# Side-chain swaps in an antibody against a V-set domain

The starting design is an antibody Fv modelled against an immunoglobulin V-set domain-containing protein from Percomorphaceae, possibly one domain of a longer chain.

Target: AEVGAVNMTIPNALIRGAVGGEALLSVRYSSFSLDLPVIKWQLQREKAVTVVQSIGTDIIGTLRPEYQDRILVFENGTLLLHNLRLSDDGTYDVEISITDDIFTGEGSITLTVDGRVRNSSV

Starting design: VH: EVQLQQSGPELVKPGASVKMSCKASGYTDDDAFFNWVKQSHGKSLEWIGRIDPKNGETFYNQKFKGKATLTVDKSSRTAHMELRSLTSADSALYFCVRSPYSETSSLNYWGQGTTVTVSS VL: DILLTQSPAILSVSPGERVSFSCRASQSVGKFLHWYQQRTNGSPRLVIKYASLLESGIPSRFSGSGSGTDFTLSINSVESEDIADYYCQQSSENPYTFGGGTKLEIK

Folding the sequences together gives this model.
């Protein structure tokens, strides 16, 4: 018997983008609940950096300055990060939880951001 | 910024095949799909499919399975589309389009288009 | 396949007027709905992505709104360079589909 109340899958765990472009960090989740999920995205660093936290698509609190006007959260938990910077490179952890479900869905997506000609990385 | 250069116009006979190309130039990342879009004379737009340039993996609109074949030359960053068994219905403008590496992404950069004319 | 219905087929407005383009989906596409401009003899050009995000290089007079099945593209003060065909397109599921387009004319 499955006890997990939030079932999450990540179609593409490795995403590449270019400076100035966009990245869709795509997830899917399912739950027996009709309640809106709490969605949290964090960038792995020495100390985890919170990118965004939301209830459904409603962002909680104030985005960090480096993410202002660059973030969109979708109903399915997907994170859009546009106008990419080299500093966006890294592994992002997502957590989706719903209050009346027992388990939290978790996953990770690695984003590689390529630069331009003079400092060619690839 | 990515530039997409498509091959020139094609005049072909019914029943023949045509193969057109799309070369990405300038700075590009390897994680952008090549998509193909047909624009018919009434200006309607139809998505044909996409190809992953890193591994050649394709996804086709069911309407175009058997009609279109998408391939990619990894070394030259050139995508190709072959249309077979041409009829007058295949006369159209065909766009090569870049999209980010996600199945739900926008179609953000468009080539100039390749005109195919199937003569009667 | 998800059907996108654009209305009206033709919009005629005076320079400086506000105009709105409608796109309706046969089922929910969330915010995976995009708008393209195509000038005569030109290629489509992405204007609004993900329902409401303005693409880089597009004038701020363009805006988009909506979610689910009903979407609107707006130009708050139409200029002559905005004469074009406008298409909506969904990327929520394969195959991607386009609306039939709305032609913008200046009278």
């Amino acid at each position: 018997a499955e006890v997990g109340a939030v079932n999450m899958t990540i179609p593409n765990a490795l995403i590449r983008g270019a400076v100035g472009g966009e990245a869709l960090l795509s997830v899917r989740y399912s739950s027996f609940s009709l309640d809106l999920p709490v969605i949290k995205w964090q960038l792995q660093r020495e100390k985890a950096v919170t990118v965004v936290q939301s209830i459904g698509t409603d962002i909680i609190g104030t985005l960090r300055p480096e993410y202002q006007d660059r973030i969109l959260v979708f109903e399915n938990g997907t994170l859009l990060l546009h106008n990419l910077r080299l500093s966006d490179d890294g592994t992002y952890d997502v957590e989706i939880s719903i209050t009346d479900d027992i388990f939290t869905g978790e996953g990770s997506i690695t984003l590689t951001v390529d630069g331009r000609v003079r400092n060619s990385s690839v | 910024e990515v530039q997409l250069q498509q091959s020139g116009p094609e005049l072909v006979k019914p029943g023949a095949s045509v193969k057109m190309s799309c070369k990405a130039s300038g700075y590009t990342d390897d994680d952008a799909f090549f998509n193909w879009v047909k624009q018919s004379h009434g200006k309607s737009l139809e998505w044909i499919g996409r190809i992953d340039p890193k591994n050649g993996e394709t996804f086709y609109n069911q309407k175009f399975k058997g009609k279109a074949t998408l391939t990619v030359d990894k070394s030259s960053r050139t995508a190709h589309m072959e249309l077979r068994s041409l009829t007058s219905a295949d006369s159209a403008l065909y766009f090569c389009v870049r999209s980010p590496y996600s199945e739900t992404s926008s179609l953000n950069y468009w080539g100039q288009g390749t005109t195919v004319t199937v003569s009667s | 396949d998800i059907l996108l219905t654009q209305s009206p087929a033709i919009l005629s407005v005076s320079p400086g007027e506000r105009v709105s383009f409608s796109c309706r989906a046969s089922q929910s596409v969330g915010k995976f709905l995009h708008w393209y401009q195509q000038r005569t003899n030109g290629s489509p050009r992405l204007v609004i992505k993900y329902a409401s995000l303005l693409e880089s290089g597009i004038p701020s007079r363009f805006s988009g709104s909506g979610s689910g099945t009903d979407f609107t593209l707006s130009i708050n003060s139409v200029e002559s360079e905005d004469i074009a065909d406008y298409y909506c397109q969904q990327s929520s599921e394969n195959p991607y589909t386009f609306g039939g387009g709305t032609k913008l004319e200046i009278k």

Numbering runs sequentially along each chain. Binder residues are marked VH or VL; unmarked contact partners belong to the target.

VL Y50 lies across E22, L24, F74 and L80, flanked by VL K31, F32, K49 and L53. VH CDR-H3 reaches from E22 to R28, while CDR-H1 meets R16 and D114.

Every structure and binding outcome here is computed, not measured.

## VH E103I

Problem: Does VH E103I do anything to binding at all?

Solution: Yes, it is predicted to weaken it. This CDR-H3 glutamate forms a salt bridge with R28, which isoleucine cannot replace, and the candidate has no reliable pose. The charge pairing probably matters.

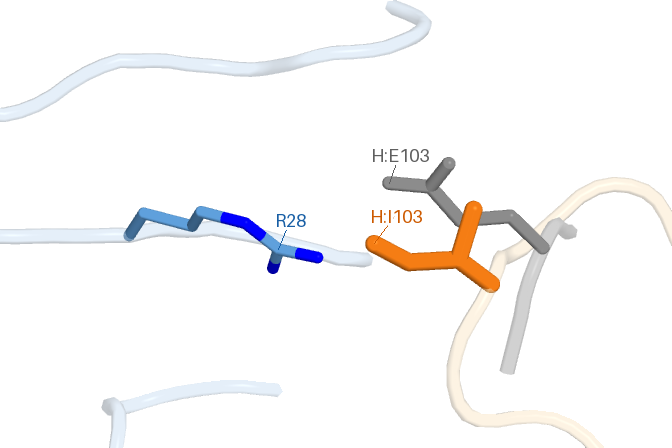
VH E103I near R28, with the old side chain gray, the new one orange and target residues blue. Throughout, dashed lines are the polar contacts of just the one model drawn; some don't hold up in repeat predictions, and the text doesn't count them.

## VL S28N

Problem: Any binding benefit from VL S28N?

Solution: No predicted benefit, no harm. The CDR-L1 serine has no steady contact, and asparagine only grazes E75. The pose shifts, with VL Y50 trading packing on E22 for L72. We keep serine.

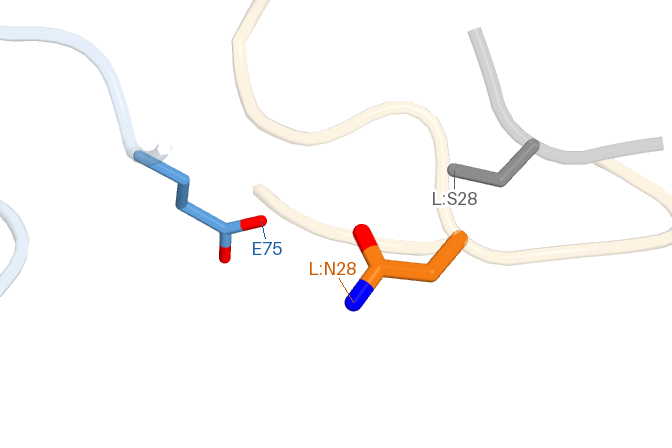
VL S28N beside target E75.

## VL L53N

Problem: Does VL L53N improve complementarity with the target?

Solution: No, modelled binding worsens. The CDR-L2 leucine rests against L72 and H82; with asparagine, the placement becomes uncertain. A polar amide likely suits this patch less well than a greasy side chain.

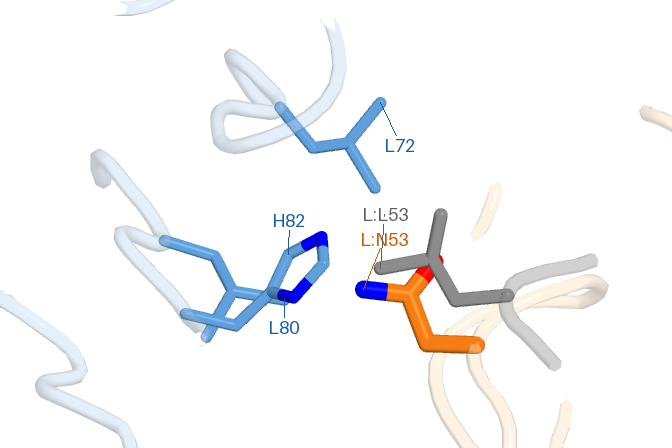
VL L53N with target L72, L80 and H82.

## VH Y27W, VH T104V and VL Y50I

Problem: Do VH Y27W, VH T104V and VL Y50I together affect binding?

Solution: Yes, they weaken it in the prediction. Beforehand, VH Y27 leans on D114, VH T104 brushes L24, and VL Y50 hydrogen-bonds to E22 while covering L24, F74 and L80. No dependable pose remains. Losing the VL tyrosine's ring and hydroxyl is a plausible cause, but the swaps cannot be separated.

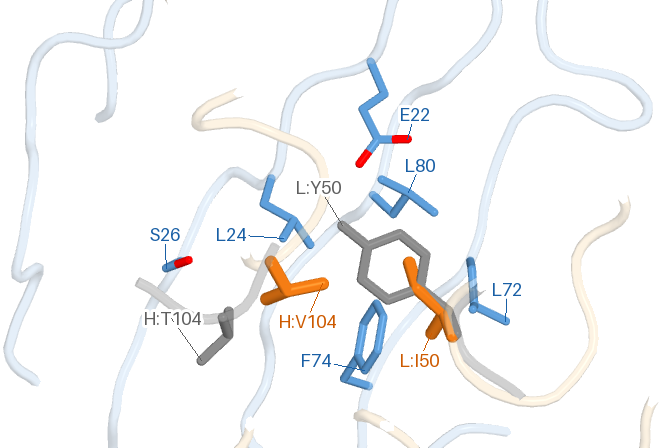
VL Y50I and VH T104V overlaid on the earlier pose, near E22, L24, F74 and L80.

## VH D31L

Problem: Is there anything to gain from VH D31L?

Solution: Yes, a predicted benefit. The CDR-H1 aspartate gives up a salt bridge, backbone hydrogen bond and packing with R16, and leucine merely skims R118. But the pose shifts: VH D30 pairs with R118, while VH Y27 gains packing on A18 and a backbone hydrogen bond to R118. That reseating may explain the gain. This becomes the best design so far.

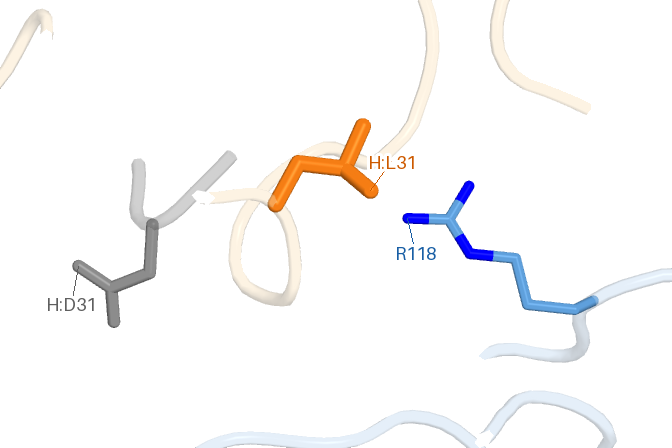
VH D31L near R118, with the old binder laid onto the new pose.

## VH S102F

Problem: Does VH S102F give a better fit?

Solution: No, computed binding worsens sharply. This CDR-H3 serine nestles against L24 and hydrogen-bonds to S26. Phenylalanine leaves no trustworthy pose, perhaps because it adds bulk and removes the hydroxyl.

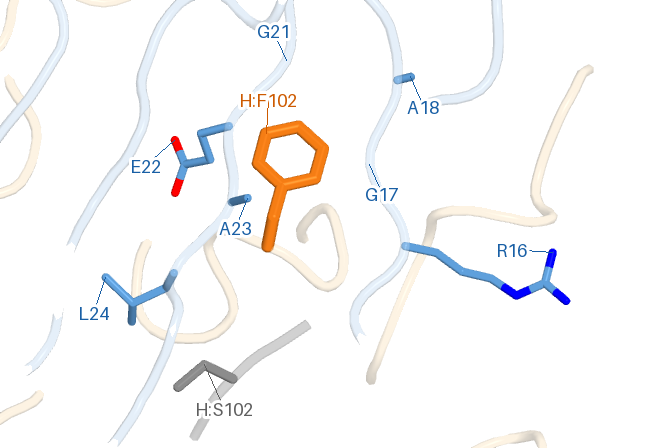
VH S102F overlaid on the earlier pose, near R16, E22 and L24.

## VH Y27Q

Problem: Does VH Y27Q change binding?

Solution: Yes, it is predicted to weaken it greatly. The tyrosine now lies against A18, D114 and R116, with hydrogen bonds to D114 and, through its backbone, R118. With glutamine the model cannot settle on a pose, suggesting that this particular arrangement leans on the ring.

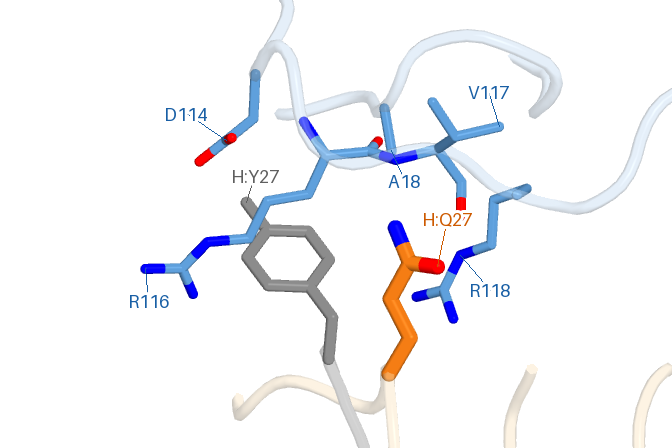
VH Y27Q overlaid on the earlier pose, near A18, D114, R116 and R118.

## VH S102G

Problem: Any binding benefit from VH S102G?

Solution: None. It is a large predicted liability. Glycine removes the side chain that meets L24 and S26, and the pose becomes unreliable. It may also loosen the loop. Smallness alone seems insufficient.

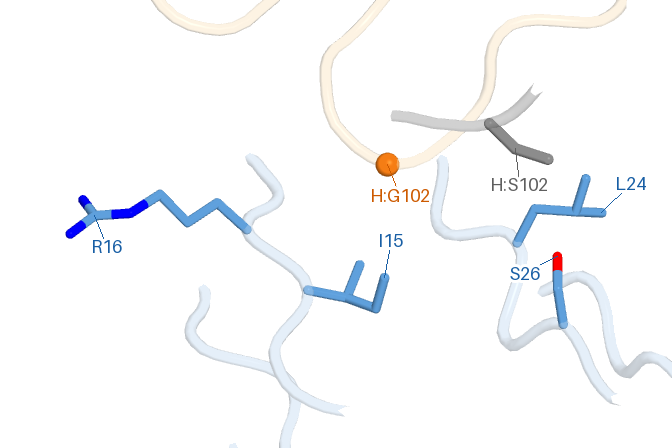
VH S102G overlaid on the earlier pose, near L24 and S26.

## VH S102D

Problem: Does VH S102D improve complementarity?

Solution: No, expected binding worsens, though less than with phenylalanine or glycine. Aspartate preserves the L24 packing and S26 hydrogen bond. Elsewhere, VH L31 picks up R16, but VH Y27 loses D114 and its bond to R118. The local contacts don't explain the drop, and serine stays.

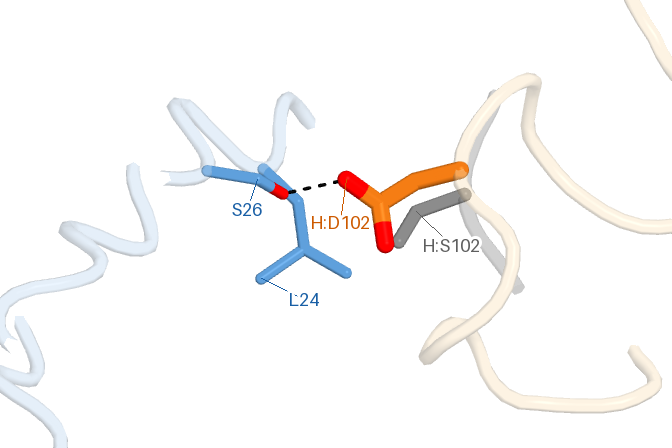
VH S102D with target L24 and S26.

## VH Y27F, Y101W and S106R

Problem: Do VH Y27F, Y101W and S106R do anything to binding?

Solution: Yes, computed binding falls steeply. VH Y27 loses the hydroxyl available to D114, VH Y101 grows larger where it meets I15, and VH S106, which only brushes E22, becomes long and charged. No credible pose emerges, and no single swap can be blamed.

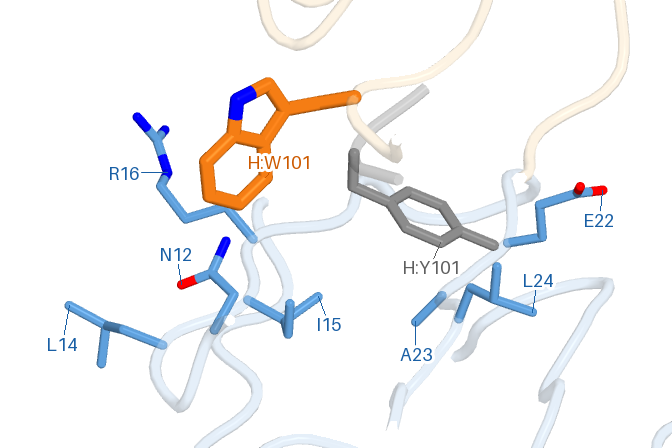
VH Y101W near target I15, R16 and L24.

## VL G30D

Problem: Does binding benefit from VL G30D?

Solution: Yes, a large predicted benefit. The CDR-L1 glycine has no stable contact. Aspartate packs against F74 and E75 and hydrogen-bonds to the backbone of E75 and N76. That grip apparently outweighs the nearby negative charge of E75. This is now the best design so far.

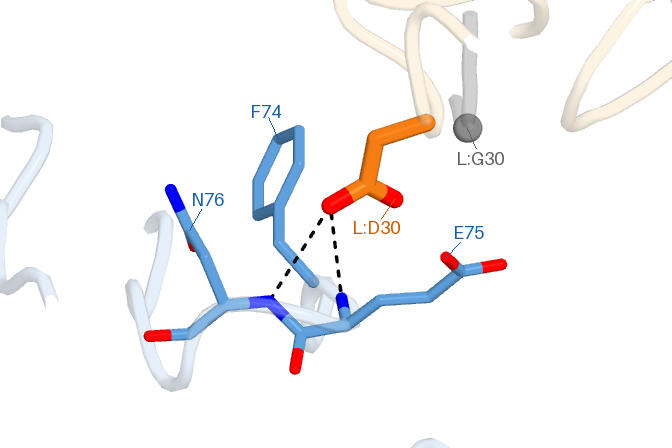
VL G30D with target F74, E75 and N76.

## VL S28N alongside VL D30

Problem: Does VL S28N improve the fit in this setting?

Solution: No, modelled binding is essentially unchanged. Serine grazes E75, whereas asparagine hydrogen-bonds to it. A bond at the interface's edge may gain little over bonding to water. The swap is not kept.

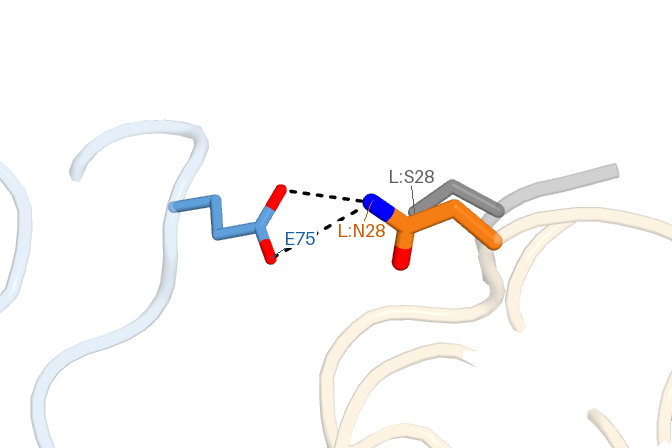
VL S28N next to target E75.

## VH Y101R

Problem: Does VH Y101R make any difference to binding?

Solution: Yes, it is expected to weaken it. The CDR-H3 tyrosine rests on I15 and R16, while arginine only just reaches N12. VH Y27 also loses its hold on D114 and its packing on R116. These losses probably account for the decline.

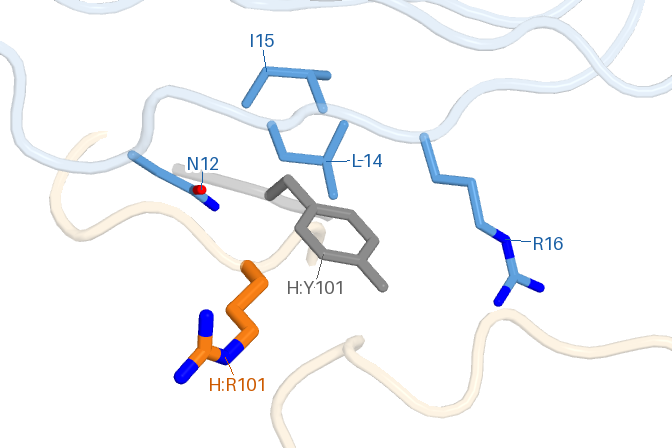
VH Y101R with target N12, L14, I15 and R16.

## VH Y101R, VH T104F and VL S28N

Problem: Any benefit from combining VH Y101R, VH T104F and VL S28N?

Solution: Yes, a predicted benefit. VH F104 lies against S26 and R28, which threonine only brushed. VH R101 trades packing on I15 and R16 for glancing contacts, and VL N28 bonds to E75.

The pose shifts: VH S102 gains a hydrogen bond to the L24 backbone, and VH E103 reaches P11 and N12. CDR-H1 loses packing on D114 and G17.

Neither VH Y101R nor VL S28N helps alone, which points toward the phenylalanine, but it is never tested separately and the swaps may cooperate. All three enter the best design so far.

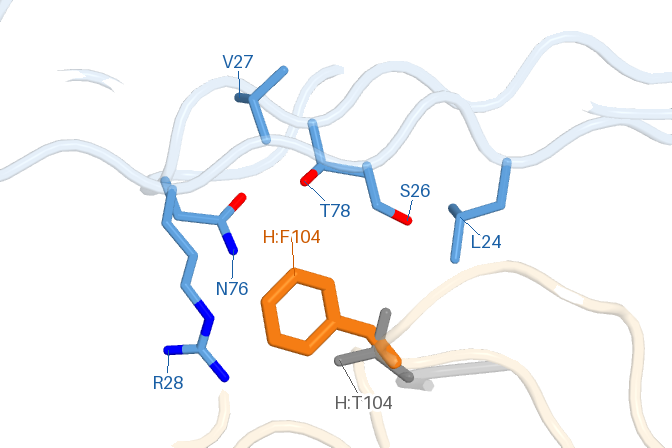
VH T104F with target L24, S26 and R28.

## VH Y27N

Problem: Does VH Y27N improve complementarity?

Solution: No, predicted binding stays about level. Tyrosine hydrogen-bonds to R116 and lies against R116 and R118; asparagine makes no lasting contact. Unlike the earlier glutamine swap, this costs little, perhaps because strengthened contacts elsewhere now hold the pose. Tyrosine is retained.

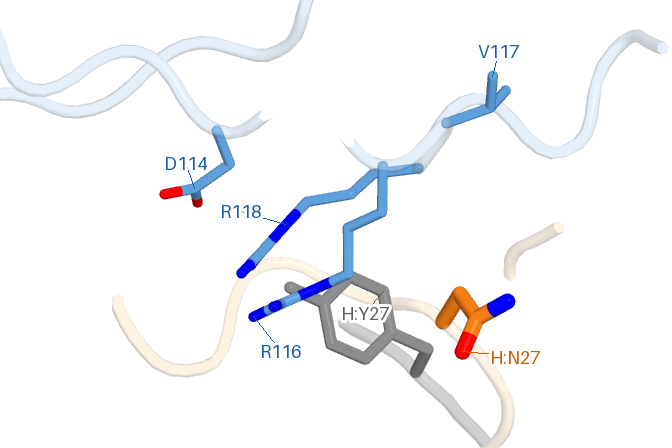
VH Y27N with target D114, R116 and R118.

## The resulting design

The best design overall carries VH D31L, Y101R and T104F with VL S28N and G30D. It is predicted to bind far better than the start, with a confidently modelled interface.

Final design: VH: EVQLQQSGPELVKPGASVKMSCKASGYTDDLAFFNWVKQSHGKSLEWIGRIDPKNGETFYNQKFKGKATLTVDKSSRTAHMELRSLTSADSALYFCVRSPRSEFSSLNYWGQGTTVTVSS VL: DILLTQSPAILSVSPGERVSFSCRASQNVDKFLHWYQQRTNGSPRLVIKYASLLESGIPSRFSGSGSGTDFTLSINSVESEDIADYYCQQSSENPYTFGGGTKLEIK

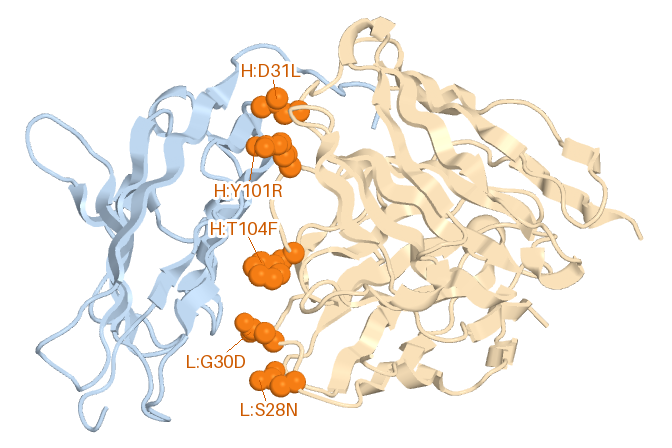
The whole final complex, with the target pale blue, the binder pale orange and changed side chains as orange spheres.

## What this target wants

Along L24, S26 and R28, the predictions favor a small, neutral hydrogen-bonder at VH 102 and an acid at VH 103. An aromatic at VH 104 fits too, though its support comes from a combined swap.

Around L72, F74, L80 and H82, they favor nonpolar cover, supplied by leucine at VL 53 and rings at VL 32 and 50. Aspartate at VL 30 grips the backbone near E75, and VL K49 pairs with E22, though VL 32 and 49 go untested. Leucine is preferred over aspartate at VH 31, while VH Y27 appears to matter more in some poses than others.

The predictions argue against phenylalanine, glycine or aspartate at VH 102, isoleucine at VH 103, asparagine at VL 53, and arginine at VH 101 without its companion swaps.